Scientist: The target is a sigma-70 family RNA polymerase sigma factor from Actinomycetota.

Target sequence: MSTPQPDRERRFRTLHDDTYVDVLRFAQRRVHPSHAEDVVADAFLVAWRRLDQVPRKPDDARAWLFGIARHCLLNAQRGLKRHDALAVRIAETAPAVAAGPAEDEGVVRRLELAAAWHALSPAEQETLALCVFDDLTSAQAARVLGITAAAFRIRLLRARRALRRRLEPAPTPPVPAPAPTRLEARS

Starting minibinder: SALGAELQRIWKALVARIHELQRQIAAAGGKDKALIEQLRQVQEERQRVLTEYPFKLLDEYLA

Structure prediction before any mutation:
């Protein structure tokens, strides 16, 4: 049963107010922050046109909006198609100078994570981001990607393994005289 | 999570400040250099939070 138009506008405003910050954050991880608000505006225009399709549960409505925003992002990116993966930005720069030993360890850890993240494929980045950064269940993330929940769990398992492998210390190469390494003492 | 909730609060405050500054810049005709510089500074702070937030969440996830 369709609702009167004042109820439709109220439903949209409630959806927008409840989800705007989440959709903006989703877009900002996937496009330069200076362009993210245009993507968000486009996503909510689509949501308005398709408001009769919005899921009634708030967490499902949020995931539905992420699917719309993903579509807008793919359309805005040169050469990307519906089934391509969207790379997810985490960070590009290290701090200029560390102030002390504890800050050095935090800086080193962030550099290690950033390097490992950049080595992931766009598909691995997107899979992890939907779970870790966007706080979606596997069922919700699968709907965003247009795949089954079981397929998403397999991708998530593989993406997590890929990230862990890139954070593991490399084996020490064979050398004629072993050099002491502080990384072994710290592992 | 508690970490996620804290970062969401910080994020909401920065977004609100950016929108307030954008409104003030528009009201001043788009040429108030002090307001434009304030907007740039708040946008940089938002970018720093974006940079730190994923690292903390990844560390929590991998633990």
């Amino acid at each position: 049963m369709s609702t009167p138009q004042p109820d439709r506008e109220r439903r949209f405003r409630t959806l927008h107010d409840d989800t705007y910050v989440d959709v903006l954050r989703f877009a900002q991880r996937r496009v330069h922050p200076s362009h993210a608000e245009d993507v968000v505006a486009d996503a909510f225009l689509v949501a308005w046109r398709r408001l009769d399709q919005v899921p009634r549960k708030p967490d499902d409505a949020r995931a539905w909006l992420f699917g719309i925003a993903r579509h807008c992002l793919l359309n805005a990116q040169r050469g990307l198609k519906r089934h391509d993966a969207l790379a997810v930005r985490i960070a590009e720069t290290a701090p200029a100078v560390a102030a002390g030993p504890a800050e050095d360890e935090g800086v080193v850890r962030r550099l290690e994570l950033a390097a490992a993240w950049h080595a992931l494929s766009p598909a691995e980045q997107e899979t992890l981001a939907l779970c870790v950064f966007d706080d979606l269940t596997s069922a919700q993330a699968a709907r965003v990607l247009g795949i089954t929940a079981a397929a998403f769990r397999i991708r998530l398992l593989r993406a997590r393994r890929a990230l862990r492998r890139r954070l593991e210390p490399a084996p020490t190469p064979p050398v004629p005289a072993p050099a002491p390494t502080r990384l072994e003492a710290r592992s | 999570s508690a970490l996620g909730a804290e970062l969401q609060r910080i994020w909401k405050a920065l977004v609100a400040r950016i929108h307030e500054l954008q409104r003030q810049i528009a009201a001043a005709g788009g040429k108030d250099k002090a307001l434009i510089e304030q907007l740039r500074q708040v946008q940089e702070e938002r970018q720093r939070v974006l940079t730190e937030y994923p690292f903390k969440l990844l560390d929590e996830y991998l633990a």

Colleague: Every structure and binding outcome here comes from prediction, and none is measured.

Scientist: The first round is D59Q. Asp59, on the binder's second helix, forms a salt bridge with target Arg109. What happens without its charge?

Colleague: The mutation is predicted to be harmless but no improvement, so the baseline stays. Gln59 only grazes target Arg109 and Leu113, while binder Val15 picks up target Val21 and binder Leu58 picks up target Leu113. The salt bridge seems dispensable.

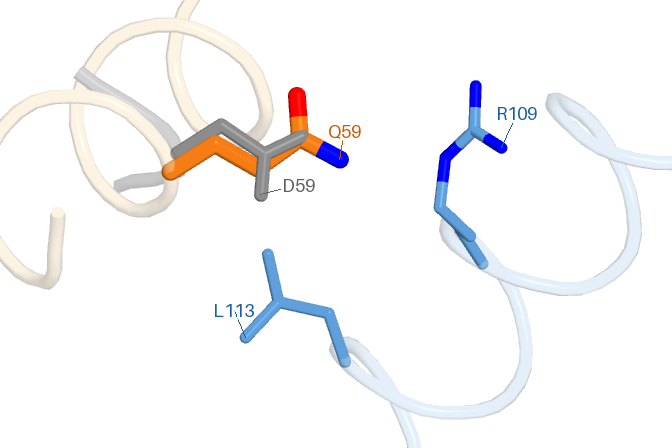
D59Q beside target Arg109 and Leu113, with the old side chain gray, the new one orange and target residues blue. Dashes in these pictures mark polar contacts in a single prediction; the description keeps to bonds found in a majority of the models.

Scientist: What about Q8Y with F55E? Binder Gln8 brushes target Asp22, and binder Phe55 rests against target Ile90, Ala91, Arg110, Leu113 and Ala114.

Colleague: That pair is predicted to be harmful, and no reliable binding arrangement emerges. Putting a charge in that largely nonpolar patch is a plausible cause, though either mutation could contribute.

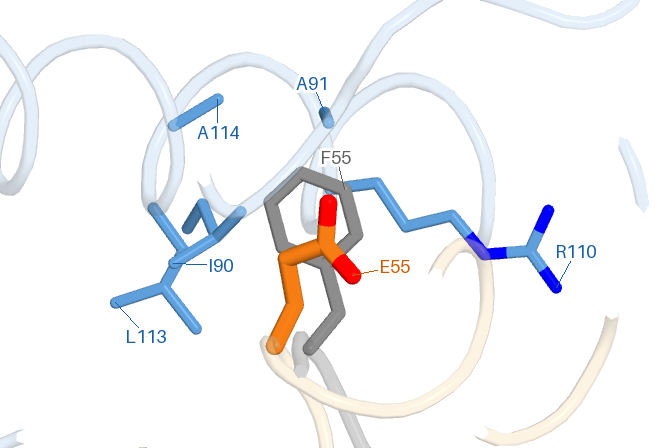
F55E among target Ile90, Ala91, Arg110, Leu113 and Ala114.

Scientist: Suppose D59Q comes with L62Y. Binder Leu62 touches target Leu163 and makes a backbone hydrogen bond to target Arg164.

Colleague: Together they are predicted to be harmful, leaving the binder's placement uncertain. Since D59Q alone is tolerated, suspicion falls on the tyrosine, which may be too bulky or polar for leucine's place.

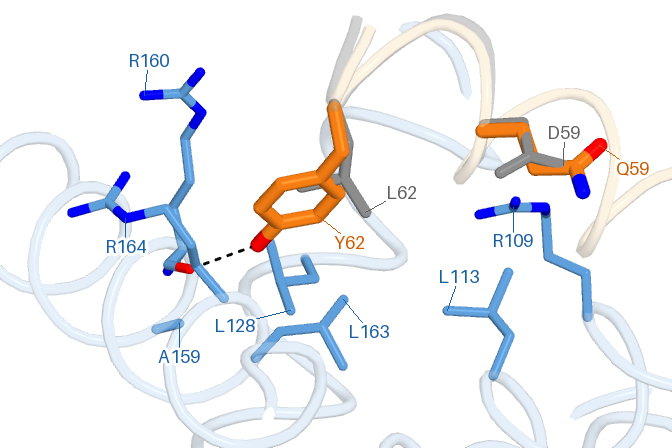
L62Y and D59Q near target Arg109, Leu113, Leu163 and Arg164.

Scientist: And Q47M with L50P? Neither Gln47 nor Leu50, both on the binder's second helix, keeps a consistent target contact.

Colleague: This round is predicted to be harmful, with no dependable complex. The old contacts don't explain it. Proline lacks the backbone NH that helices use for hydrogen bonding and may distort this one, but its effect isn't separated from methionine's.

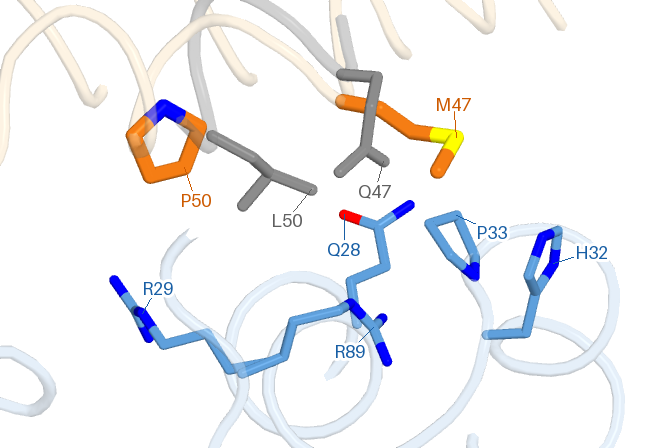
L50P and Q47M laid onto the baseline's pose, near target Gln28, Arg29 and Pro33.

Scientist: How does F55D fare alone, replacing the ring that lies between target Ile90 and Leu113?

Colleague: It is predicted to be harmful, and the binder can't be placed with confidence. Aspartate is short and costly to strip of water, so it probably cannot replace the ring's hydrophobic packing. That fits the round containing F55E.

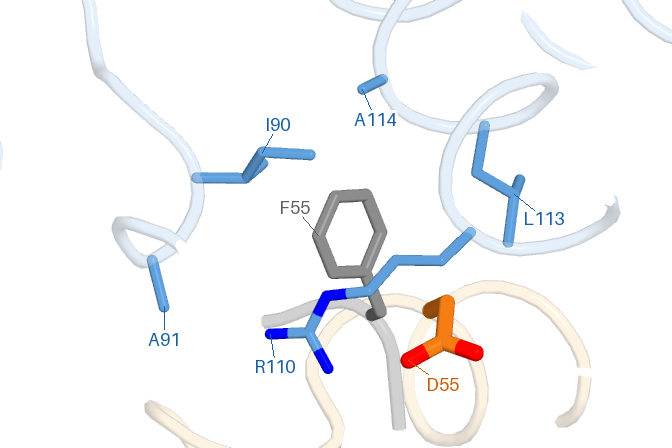
F55D with target Ile90, Ala91, Arg110, Leu113 and Ala114.

Scientist: Then L62N, changing the binder leucine that meets target Leu163?

Colleague: Asparagine there is predicted to be harmful, again without a trustworthy bound structure. Taken with the tyrosine result, this suggests the site prefers a nonpolar side chain of about leucine's size.

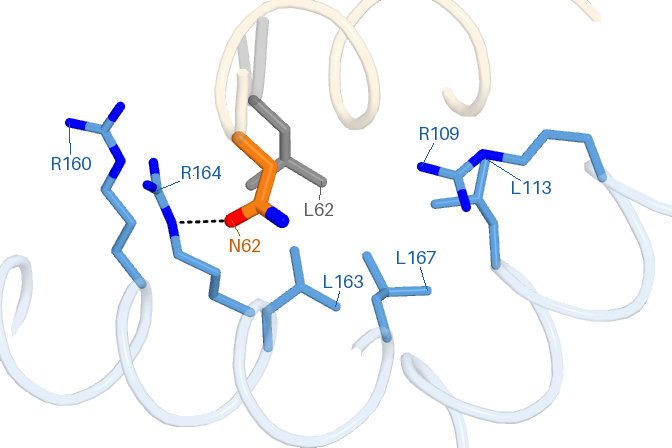
L62N near target Leu113, Leu163, Arg164 and Leu167.

Scientist: What does P54N do? Pro54 sits in the binder's second helix, against target Ile90 and Phe133.

Colleague: It is predicted to be very helpful and becomes the baseline. Asn54 keeps both contacts and hydrogen bonds to target Arg29 and the backbone of target Ile90. Elsewhere, binder Trp11 gains target Leu24 and Gln28, and binder Arg46 forms a salt bridge with target Glu37. A compact amide likely suits these polar partners, and removing proline may also steady the helix.

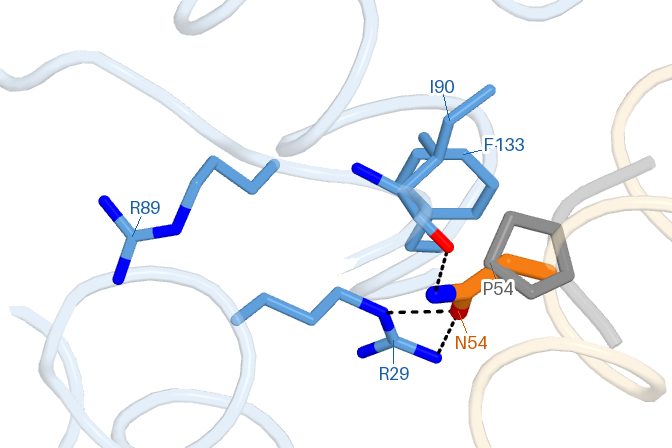
P54N beside target Arg29, Arg89, Ile90 and Phe133.

Scientist: Now R46Y. Besides pairing with target Glu37, binder Arg46 lies against target Gln28 and hydrogen bonds to it.

Colleague: The swap is predicted to be harmful. Tyr46 preserves the interactions with target Gln28, but binder Trp11 and Gln47 lose their hydrogen bonds to it. The salt bridge also goes, and leaving target Glu37 without a replacement partner may be part of the cost.

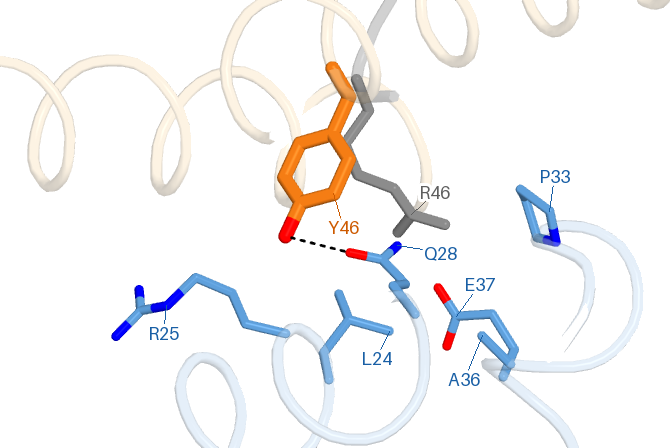
R46Y near target Leu24, Gln28 and Glu37.

Scientist: And Q43K? Binder Gln43 only skims target Pro33, Ser34 and Glu37.

Colleague: That one is predicted to be harmless, and isn't carried forward. Lys43 makes just a glancing contact with target Glu37, perhaps because binder Arg46 already pairs with that charge.

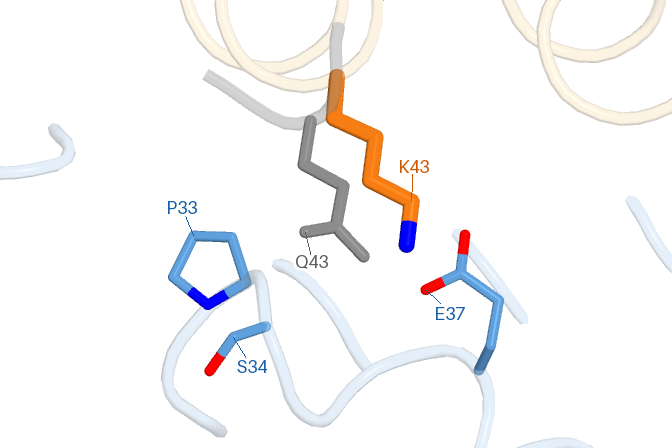
Q43K beside target Pro33, Ser34 and Glu37.

Scientist: On the binder's first helix, Trp11 covers target Val21, Leu24 and Arg25 and hydrogen bonds to target Gln28. What about W11K?

Colleague: Lysine is predicted to be severely harmful, yielding no convincing complex. Its positive charge would sit near target Arg25, so repulsion is a reasonable guess.

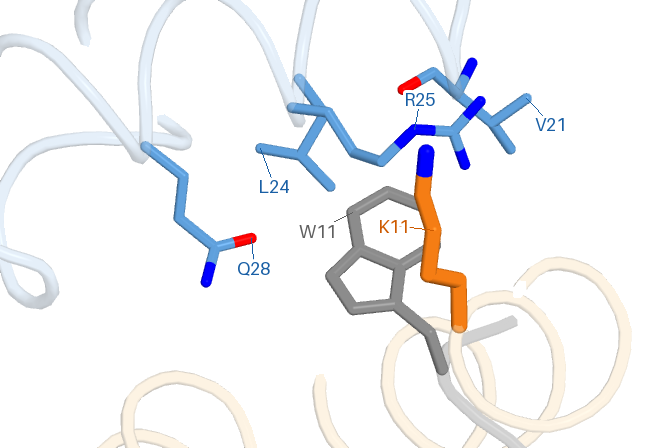
W11K laid onto the baseline's pose, by target Val21, Leu24, Arg25 and Gln28.

Scientist: And W11T, replacing the same tryptophan?

Colleague: This mutation is predicted to be helpful and joins Asn54 in the baseline. Thr11 retains only target Val21, while binder Leu7, Gln8 and Val15 gain target Arg25, Val21 and Tyr20, respectively. Binder Gln47 lets go of target Gln28 and Pro33. A small, uncharged residue may let more of the first helix settle against the target, so the big ring appears unnecessary.

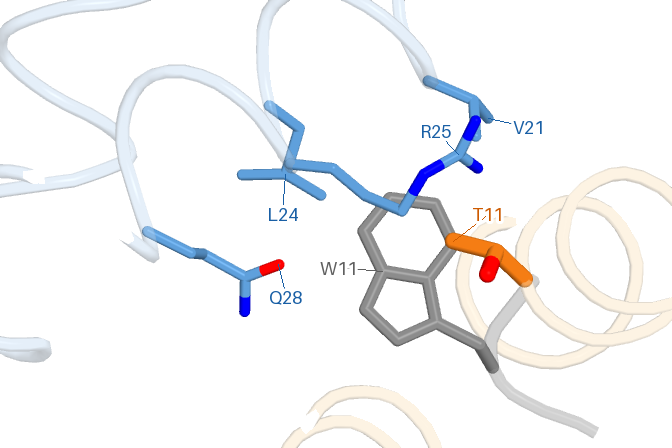
W11T with target Val21, Leu24, Arg25 and Gln28.

Scientist: Take E52R with L58R. Binder Glu52 now just grazes target Arg110, and binder Leu58 nestles against target Trp117 and Phe133.

Colleague: The combination is predicted to be very harmful, with no reliable placement. Arg58 would bring charge into an aromatic patch, and Arg52 could repel target Arg110. Either or both might be responsible.

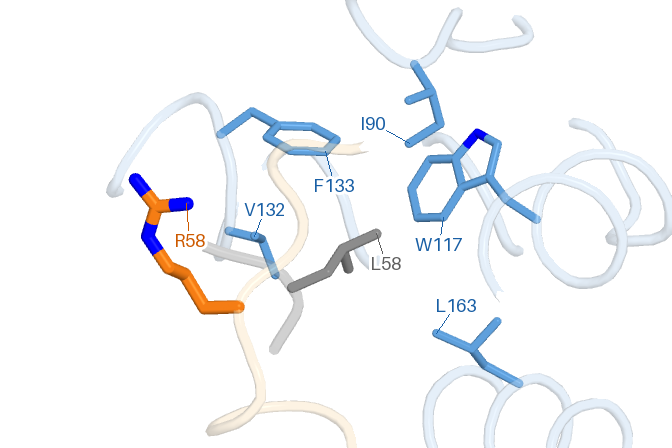
L58R near target Ile90, Trp117 and Phe133.

Scientist: What if Q43K accompanies R46F? Binder Gln43 has no lasting contact here, while binder Arg46 touches target Leu24 and pairs with target Glu37.

Colleague: The pair is predicted to be helpful, and both enter the baseline. Lys43 takes over the salt bridge to target Glu37, and Phe46 lies against target Leu24 and Gln28. Contact with target Val21 shifts from binder Gln8 and Thr11 to Val15. The mutations may divide the work, with lysine supplying the charge that R46Y lacked and the ring supplying packing, so neither gets sole credit.

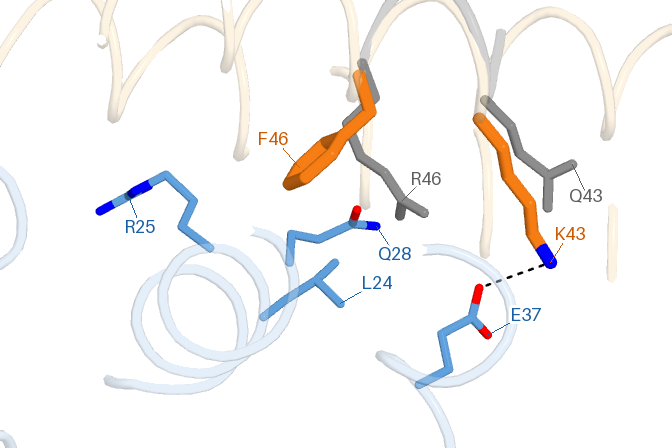
R46F and Q43K beside target Leu24, Arg25, Gln28 and Glu37.

Scientist: How about Q47V, with binder Gln47 back against target Pro33?

Colleague: Valine is predicted to be harmless, leaving the baseline as it is. It keeps target Pro33 and reaches target Glu92, but the added contact brings no evident benefit.

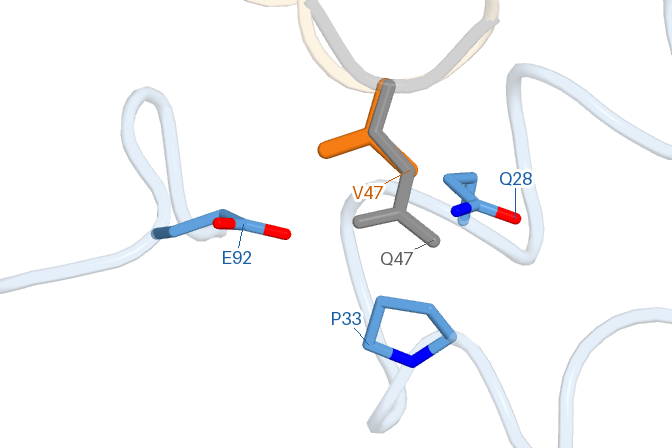
Q47V near target Gln28, Pro33 and Glu92.

Scientist: Consider T51Y with N54W. Binder Thr51 touches target Ala91, and binder Asn54 hydrogen bonds to target Arg29 and the Ile90 backbone.

Colleague: This round is predicted to be strongly harmful. Tyr51 meets target Ala91 and Ala94, and Trp54 meets target Ile90, Trp117 and Phe133. However, asparagine's hydrogen bonds vanish, and binder Phe55 loses target Ala91. Extra bulk seems a poor trade for those interactions, though the blame can't be divided.

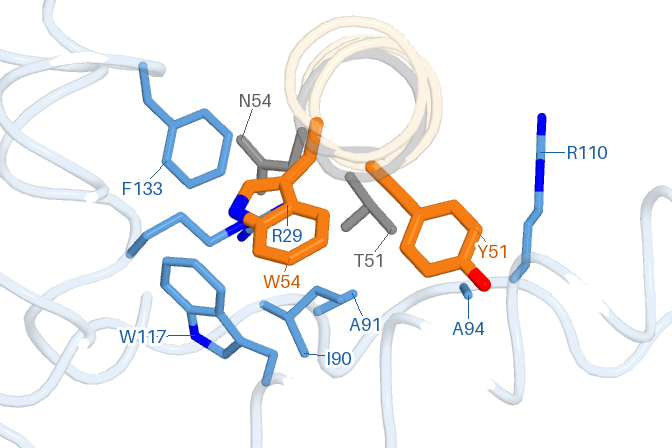
N54W and T51Y among target Arg29, Ile90, Ala91, Trp117 and Phe133.

Scientist: And L7F with N54K? That changes the same asparagine, plus binder Leu7, which leans on target Arg25.

Colleague: These are predicted to be very harmful together. Phe7 keeps its contact. Lys54 hydrogen bonds to the target backbone at Arg89 and Ile90, but no longer to Arg29. Binder Thr11 loses a hydrogen bond to target Arg25, and binder Leu50 loses target Arg29. Lysine's charge beside that arginine may be unfavorable, although L7F could contribute.

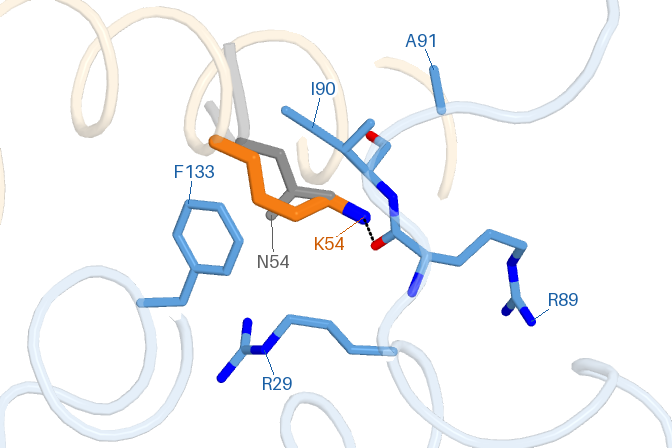
N54K beside target Arg29, Arg89, Ile90 and Phe133.

Scientist: What comes of Q22R with L57F? Binder Gln22 hydrogen bonds to target Glu37, and binder Leu57 touches target Phe133.

Colleague: They are predicted to be harmless, and the baseline holds. Arg22 forms a salt bridge with target Glu37, while Phe57 stays on target Phe133. With binder Lys43 already serving that glutamate, another charge may add little.

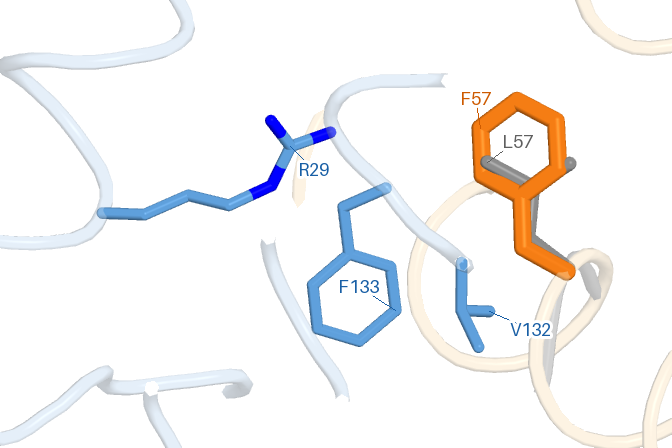
L57F near target Arg29, Val132 and Phe133.

Scientist: And L50M with Y61F? Binder Leu50 lies along target Arg25 and Arg29, and binder Tyr61 against target Leu128, Val132 and Arg160.

Colleague: This pair is predicted to be harmless and isn't kept. Both residues hold the same neighbors, and Phe61 adds a backbone hydrogen bond to target Arg160. The tyrosine hydroxyl appears expendable.

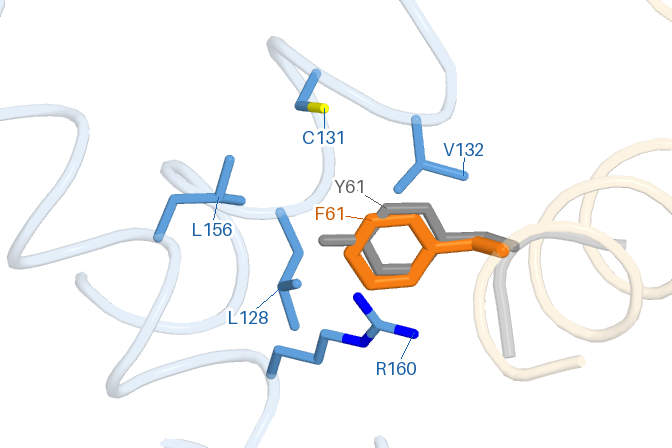
Y61F among target Leu128, Cys131, Val132, Leu156 and Arg160.

Scientist: Which design comes out best overall?

Colleague: The one carrying W11T, Q43K, R46F and P54N, which is predicted to be far better than the start and has a confidently modelled interface.

Its sequence: SALGAELQRITKALVARIHELQRQIAAAGGKDKALIEQLRQVKEEFQRVLTEYNFKLLDEYLA

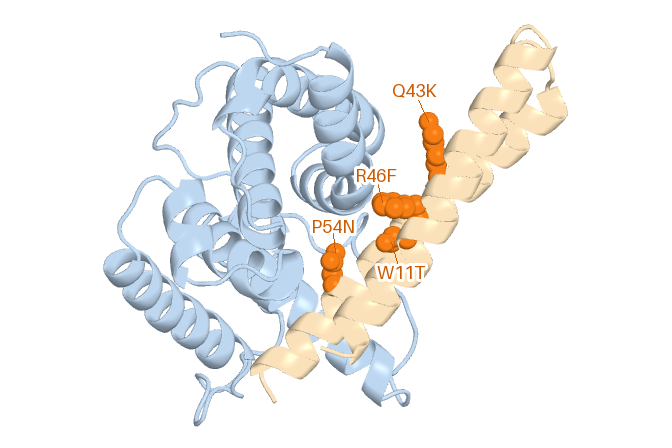
The final complex, with the target pale blue, the binder pale orange and side chains that differ from the start as orange spheres.

Scientist: So what does this target want from a binder?

Colleague: The predictions favor a hydrophobic face on the binder's second helix: Phe55 against target Ile90 and Leu113, Leu58 against target Trp117 and Phe133, an aromatic ring at 61 by target Val132, and Leu62 on target Leu163. At binder position 54 they favor a compact, neutral asparagine that links target Arg29 with the Ile90 backbone. They also prefer a small, uncharged threonine at binder position 11, and phenylalanine at 46 together with lysine at 43 to pair with target Glu37. Binder positions 22, 47, 57 and 59 look more forgiving.

They disfavor charges on the hydrophobic face, asparagine or tyrosine at binder position 62, and lysine at 11. With less certainty, since those mutations come in pairs, they also argue against proline at binder position 50 and bulky or positive side chains at 54.